The surface covered by this antibody Fv consists of the N-terminal strand of the bacterial phosphocarrier protein HPr and a neighbouring helix near its C-terminus, where charged and nonpolar side chains mix.

Target sequence: MLERKITIQNKLGIHARPASLLAKEAIKFKSQCFVIKKGNKFNCKSIMSILSMGGKQGEEVSLEILGEDEREAFESLIALFESNFGE

Starting design: VH: EVQLVESGAEVKKPGSSVKVSCKASGDISNFKAVSWVRQAPGQGLEWMGGIIPIVGTPNYAQKFQGRVTITADESTSTAYMELSSLRSEDTAVYYCARVGLLTIKGNKVRYALDVWGQGTTVTVSS VL: QSALTQPASVSGSLGQSVTISCTGSSSDFGDDNSISWYQQHPGKAPNLMIYDTNRASGVSNRFSGSKSGNTASLTISGLQAEDEADYYCSSNKNLTNGVFGGGTKLTVL

This is the structural model for those sequences.
Amino acid sequence: MLERKITIQNKLGIHARPASLLAKEAIKFKSQCFVIKKGNKFNCKSIMSILSMGGKQGEEVSLEILGEDEREAFESLIALFESNFGE
Amino acid sequence: EVQLVESGAEVKKPGSSVKVSCKASGDISNFKAVSWVRQAPGQGLEWMGGIIPIVGTPNYAQKFQGRVTITADESTSTAYMELSSLRSEDTAVYYCARVGLLTIKGNKVRYALDVWGQGTTVTVSS
Amino acid sequence: QSALTQPASVSGSLGQSVTISCTGSSSDFGDDNSISWYQQHPGKAPNLMIYDTNRASGVSNRFSGSKSGNTASLTISGLQAEDEADYYCSSNKNLTNGVFGGGTKLTVL
């Protein structure tokens, strides 16, 4: 399992576009991919799960990846967060 | 194993620009993040900026805002750093380095510059 | 731009231990910031030695790192002639953000 805390810096938070990008990337991997916010797990492979998380600018979340391809998954997903999903 | 190979040494005149390339080879399937670091003669390491090639959005140190442009070409696994309006104080060795993802206790991930290019000497003289 | 503070130089005799300090702001030492140490011999690129408290692959167990509050320390035990080099600490907030300390010249007497 790999884990890192991330601060959301998108002005509009994790809205439909970041959520779609996150889900589209996450489904490429066999690993379980979660974002943890305030102790609650949200499935990165589900746009609806990510949107239900909310995620506003300045909020802290954790990326948690577990599986056979966890390193590759982590590398791809963390790059999306750290680049603010291209925004 | 990833290796970073930089372009060759350059001699430039004040007011001109330089563009240094940094090509990754080996396992390039997941070219993560690249930092650019310079070192003037007899001086310390100075972080200039970085980029995540798959997204293409750079981040720059404040000192270089407006003069530095960092880009990447994912198809060739190459990053570029261009420094404009060159001055004599820009004479330095310019390094590219990979930002590696390293695991520590508790399954947490840390970042460090784990692979470095050989350095590109840029000399700015009249 | 924030900079990390290191002593300009430290020295020690063969076989002794030395410690190099690295101090920054609270934003340089946030819980998610990566604190690392690099060794550089003259004319060579830097090499990663320590990330947080872990040794990089292939690094001798004579090198150890620690971190407390806004200060990190690199300790080198059993000093050898080859340890004579410049040492830099670094803090990375994310994949595209970093800062270096001013560097410390280690002299082995």

Every structure and every effect on binding here is a computer prediction, not a measurement. Antibody residues are marked HC (heavy chain) or LC (light chain), unmarked residues belong to HPr, and numbering is sequential along each chain.

What comes of pairing HC Asn30→Arg with HC Asn107→Tyr? The first asparagine, in CDR-H1, grazes Glu75, while the second, in CDR-H3, rests on Met1 and shares a backbone hydrogen bond with Glu3. The variant scores above the start and becomes the running best. The tyrosine keeps those contacts and adds packing against Glu3, the arginine only brushes Glu72 and Glu75, and HC Thr103 eases off Leu2. The ring's broader coverage may help, but this variant cannot separate the mutations.

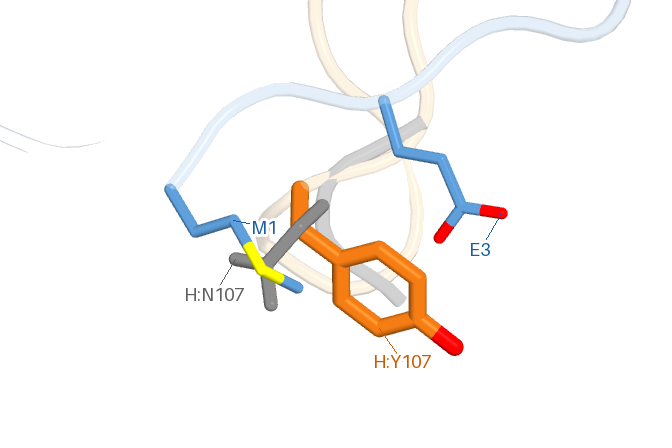
HC Asn107→Tyr beside Met1 and Glu3, with the old side chain gray, the new one orange and target residues blue. Only one of the repeated predictions is pictured each time, with dashes for its possible hydrogen bonds; a bond that most other predictions lack is treated as absent in the text.

How does LC Leu95→Trp fare? This CDR-L3 leucine lies against Glu82 on the helix and hydrogen-bonds to it through its backbone. Computed binding goes down sharply. The variant cannot be placed reliably on HPr, perhaps because the indole is too bulky here.

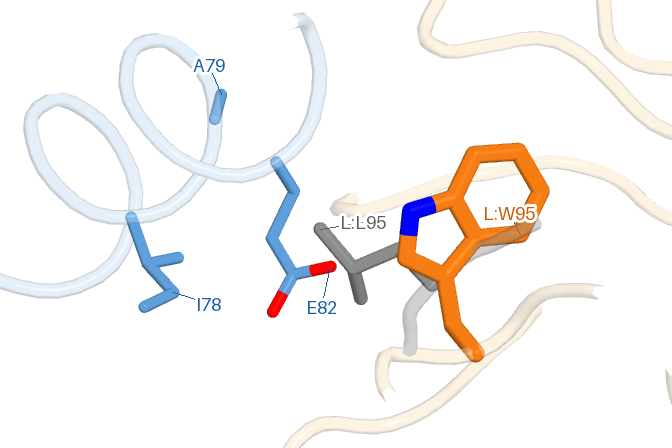
LC Leu95→Trp, overlaid on the earlier design's pose near Ile78, Ala79 and Glu82.

What about HC Thr103→Asn with LC Lys93→His? The CDR-H3 threonine skims Leu2, and the CDR-L3 lysine's backbone bonds to Arg4. The pair is expected to reduce affinity. The histidine preserves that bond, the asparagine hydrogen-bonds to Arg71, and HC Arg30 gains a salt bridge with Glu75, so the contacts do not explain the decline.

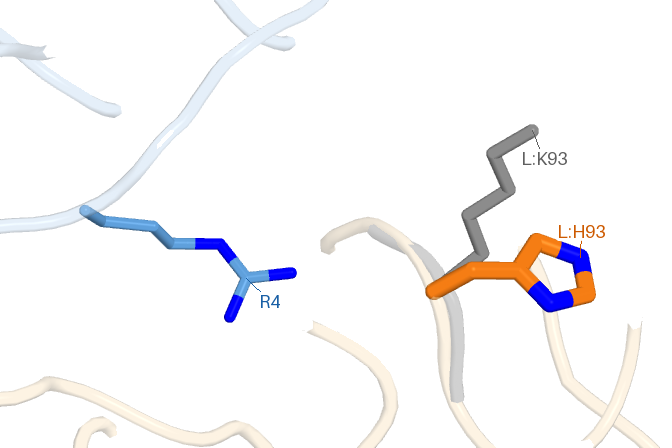
LC Lys93→His next to Arg4.

What does HC Tyr107→Trp do? The tyrosine covers Met1 and Glu3 on the strand. This variant scores below the running best. Tryptophan retains Met1 and the backbone bond but loses the packing against Glu3, suggesting that the larger ring fits the strand less well.

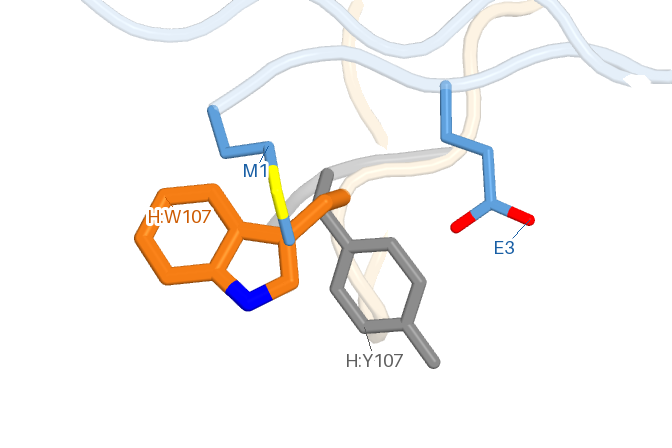
HC Tyr107→Trp beside Met1 and Glu3.

What follows from HC Ile52→Val plus HC Leu101→Asn? The CDR-H2 isoleucine meets Ala79 and Glu82, while the CDR-H3 leucine leans on Glu75 and bonds to Arg71 through its backbone. The result is a far poorer predicted binder, with no dependable model of the complex. Both mutations remove nonpolar surface facing the helix, and either or both could be responsible.

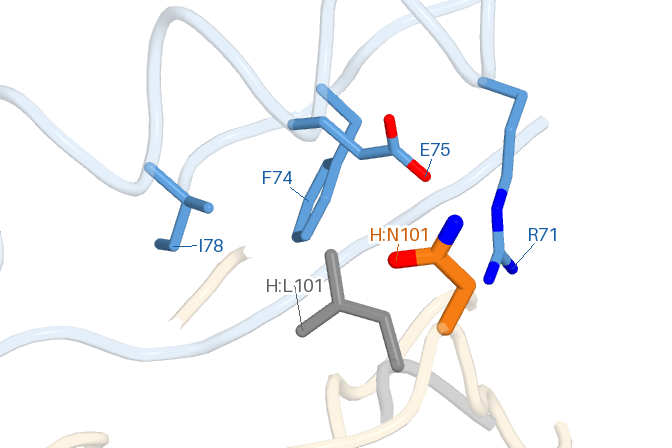
HC Leu101→Asn, overlaid on the earlier design's pose near Arg71, Phe74, Glu75 and Ile78.

How do HC Tyr107→Asn and HC Arg110→Lys do together? The tyrosine lies over Met1 and Glu3, and the CDR-H3 arginine sits near Arg4, another positive charge. Computed binding goes down. The lysine only grazes Arg4, and the asparagine gives up packing against Glu3. Losing the ring is a plausible cause, though the lysine may contribute.

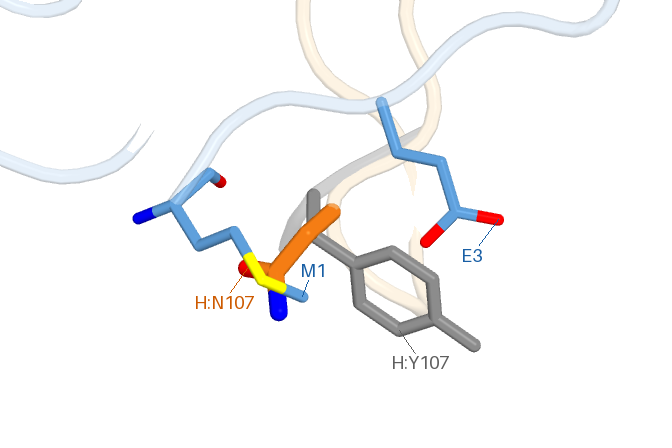
HC Tyr107→Asn beside Met1 and Glu3.

What is the effect of HC Val109→Asn? This CDR-H3 valine spans strand and helix, touching Leu2 and Phe74 while its backbone bonds to Glu3 and Arg4. The variant scores far below the running best, and its placement is uncertain. A polar amide probably cannot replace a hydrocarbon side chain against these hydrophobic residues, where it would shed water with little in return.

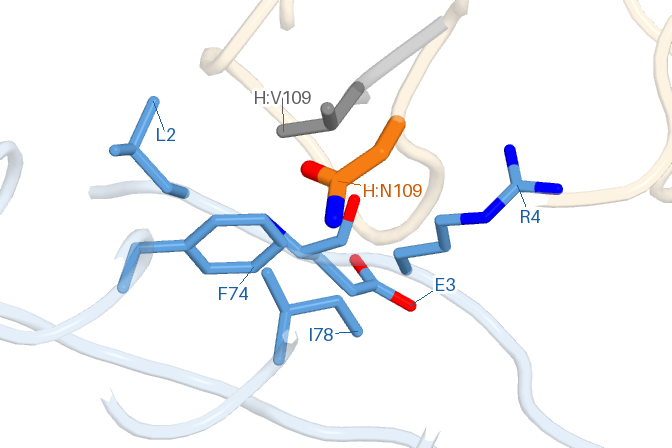
HC Val109→Asn, overlaid on the earlier design's pose near Leu2, Glu3, Arg4, Phe74 and Ile78.

What happens with HC Val55→Thr? The valine, in CDR-H2, rests against Ser83 at the end of the helix. The mutation is expected to enhance affinity and joins the running best. Threonine hydrogen-bonds to Ser83 and also reaches Phe85 and Gly86, while HC Arg30 settles against Arg71 and forms a salt bridge with Glu75. The likely advantage is that threonine keeps valine's branched shape while offering a hydroxyl to a polar neighbour.

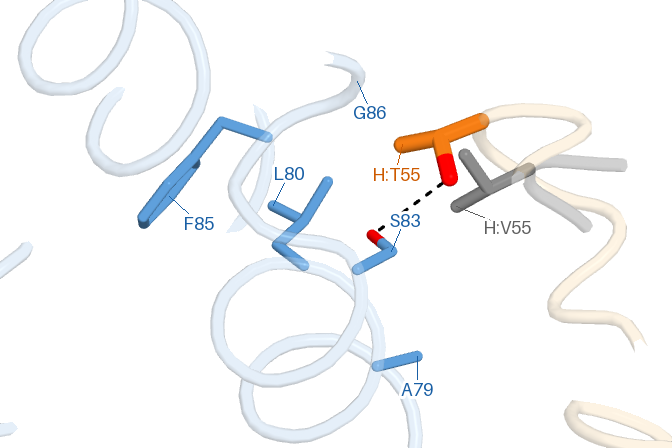
HC Val55→Thr among Ala79, Leu80, Ser83, Phe85 and Gly86.

Where does HC Arg30→Gly lead? The arginine has its salt bridge with Glu75 but also presses against the positively charged Arg71. Computed binding goes up, and the glycine is carried forward. It hardly reaches Glu75, while elsewhere HC Tyr107 gains packing with Glu3 and HC Val109 with Arg4, and contacts with Ser76 and Leu2 loosen. Relief of charge repulsion or a freer backbone might outweigh the lost salt bridge.

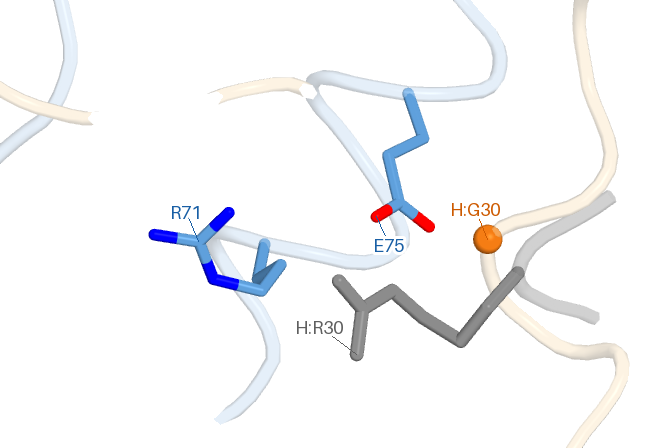
HC Arg30→Gly near Arg71 and Glu75.

What does HC Pro58→Ala bring? This CDR-H2 proline has no lasting contact with HPr. The variant scores about level with the running best and is not kept. Alanine also stays clear of the target, which may explain the tolerance, although HC Thr57 gains a hydrogen bond to the Ser83 backbone.

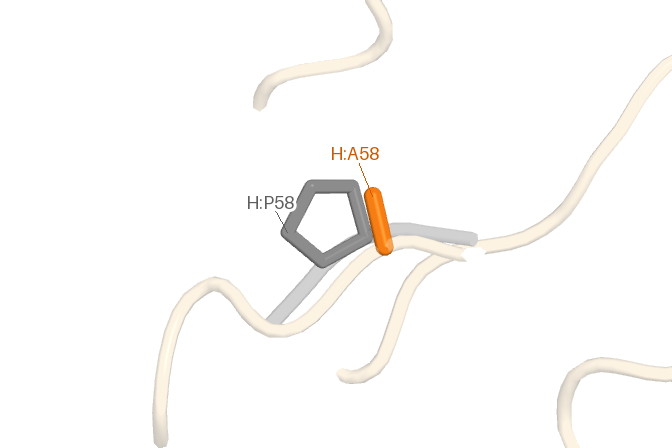
HC Pro58→Ala, with no target residue close enough to draw.

How does HC Tyr107→Lys compare? The tyrosine lies against Met1 and the acidic Glu3. The variant is a poorer predicted binder. Lysine keeps the packing and the backbone bond and even adds a salt bridge to Glu3, so the contacts leave the loss unexplained.

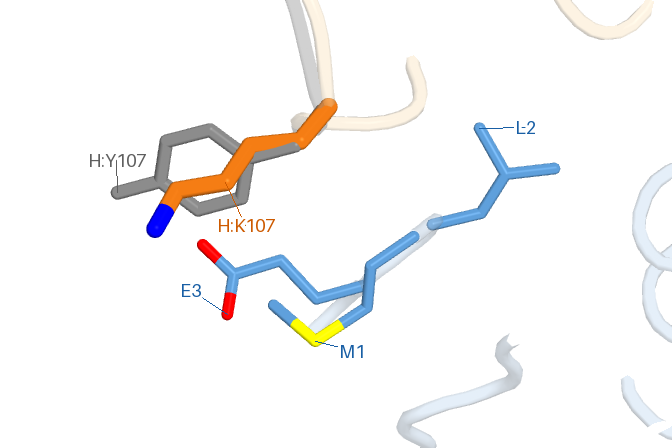
HC Tyr107→Lys beside Met1, Leu2 and Glu3.

What about HC Tyr107→Pro? Besides covering Met1 and Glu3, the tyrosine pairs with the strand backbone. Proline is expected to reduce affinity. It preserves that bond and touches Leu2 as well, but HC Val109 loses its packing against Arg4. Its rigid ring may shift the loop.

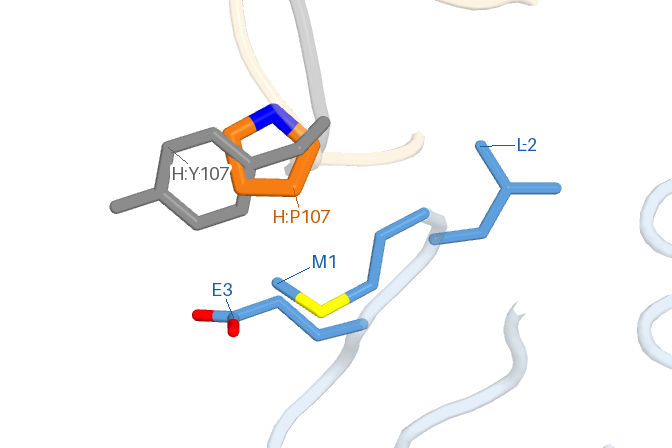
HC Tyr107→Pro beside Met1, Leu2 and Glu3.

What results from HC Thr57→Gln with LC Leu95→Pro? The CDR-H2 threonine touches Ser83, and the leucine now nestles against Ile78, Ala79 and Glu82, with its backbone bonded to Glu82. Computed binding goes down steeply, and no trustworthy arrangement emerges. Proline lacks both leucine's reach and a backbone NH to donate, a plausible cause, but the glutamine cannot be ruled out.

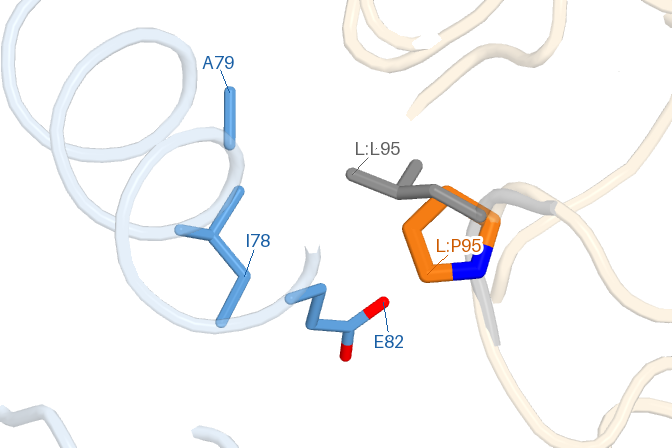
LC Leu95→Pro, overlaid on the earlier design's pose near Ile78, Ala79 and Glu82.

How do HC Gly30→Arg and HC Pro58→Ala combine? The glycine just brushes Glu75, and the proline makes no steady contact. Computed binding is essentially unchanged, so the running best stands. The arginine regains its salt bridge to Glu75 and its closeness to Arg71, while the alanine stays away from HPr. Attraction and repulsion may roughly cancel, which cautions against reading a firm preference for glycine into the earlier result.

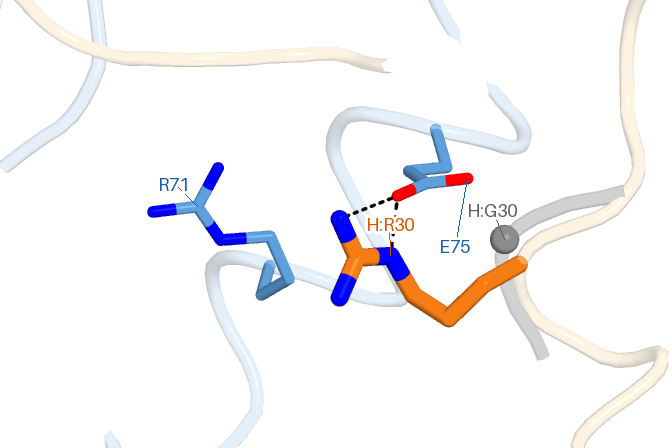
HC Gly30→Arg near Arg71 and Glu75.

What does HC Ile52→Leu do? The isoleucine sits against Ala79, Glu82 and Ser83. The variant scores about the same as the running best and is not adopted. Leucine meets the same residues, suggesting that either branching pattern serves at this size.

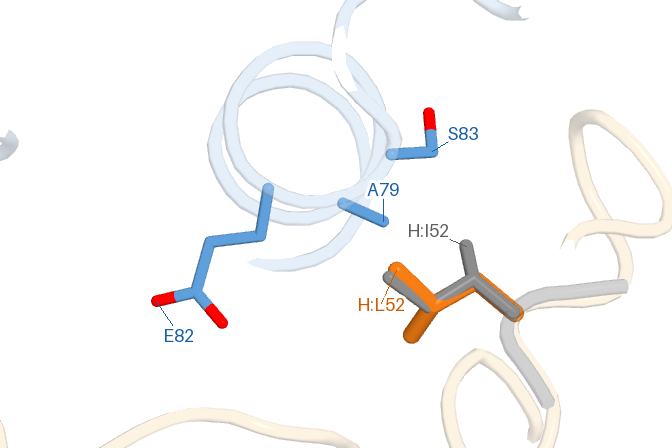
HC Ile52→Leu against Ala79, Glu82 and Ser83.

What happens with LC Leu95→Glu? The leucine covers Ile78, Ala79 and Glu82. The mutation is expected to reduce affinity greatly, and the complex can no longer be modelled with confidence. A carboxylate probably suits neither the nonpolar patch nor the negative charge of Glu82.

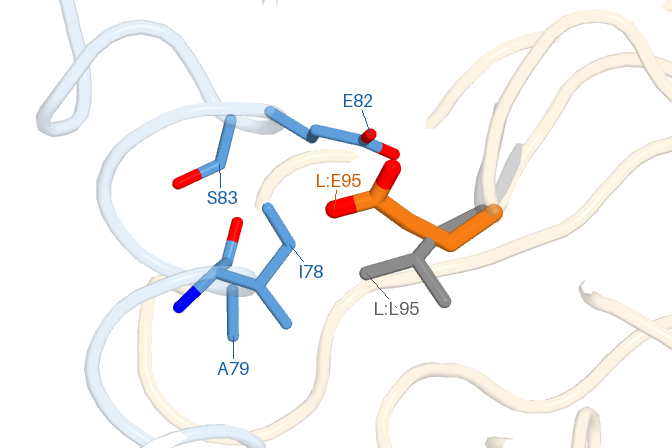
LC Leu95→Glu, overlaid on the earlier design's pose near Ile78, Ala79, Glu82 and Ser83.

Which design ranks highest overall? It differs from the start by HC Asn30→Gly, HC Val55→Thr and HC Asn107→Tyr, and is a far better predicted binder, with a confidently modelled interface.

Its sequence: VH: EVQLVESGAEVKKPGSSVKVSCKASGDISGFKAVSWVRQAPGQGLEWMGGIIPITGTPNYAQKFQGRVTITADESTSTAYMELSSLRSEDTAVYYCARVGLLTIKGYKVRYALDVWGQGTTVTVSS VL: QSALTQPASVSGSLGQSVTISCTGSSSDFGDDNSISWYQQHPGKAPNLMIYDTNRASGVSNRFSGSKSGNTASLTISGLQAEDEADYYCSSNKNLTNGVFGGGTKLTVL

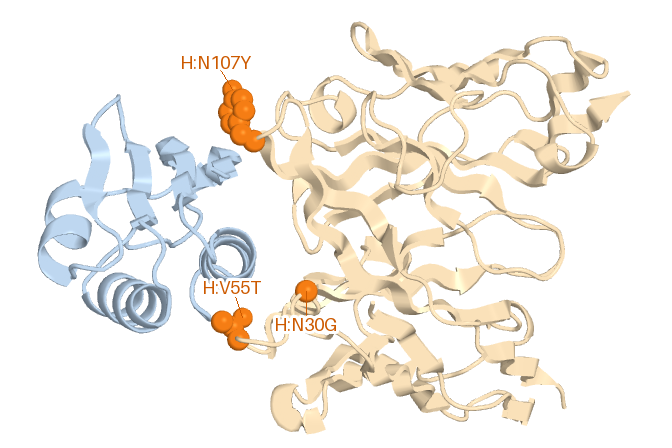
The whole final complex, with HPr pale blue, the antibody pale orange and side chains that differ from the start as orange spheres.

What does HPr want from a binder? The predictions favor aliphatic side chains on its nonpolar patches: HC Val109 against Leu2 and Phe74, LC Leu95 against Ile78 and Ala79, and isoleucine or leucine at HC position 52. HC Leu101 may belong with them, though it is never mutated alone. At the edges they favor HC Thr55, with its hydroxyl at Ser83, and HC Tyr107 over Met1 and Glu3, in preference to tryptophan, lysine or proline. Backbone hydrogen bonds hold CDR-H3 along the strand, and HC Tyr111, never varied, links Arg4 and Glu82.

The predictions weigh most heavily against asparagine at HC position 109 and a bulky or acidic residue at LC position 95. Added salt bridges bring no dependable predicted gain, and at HC position 30, near the opposite charges of Arg71 and Glu75, glycine scores at least as well as arginine.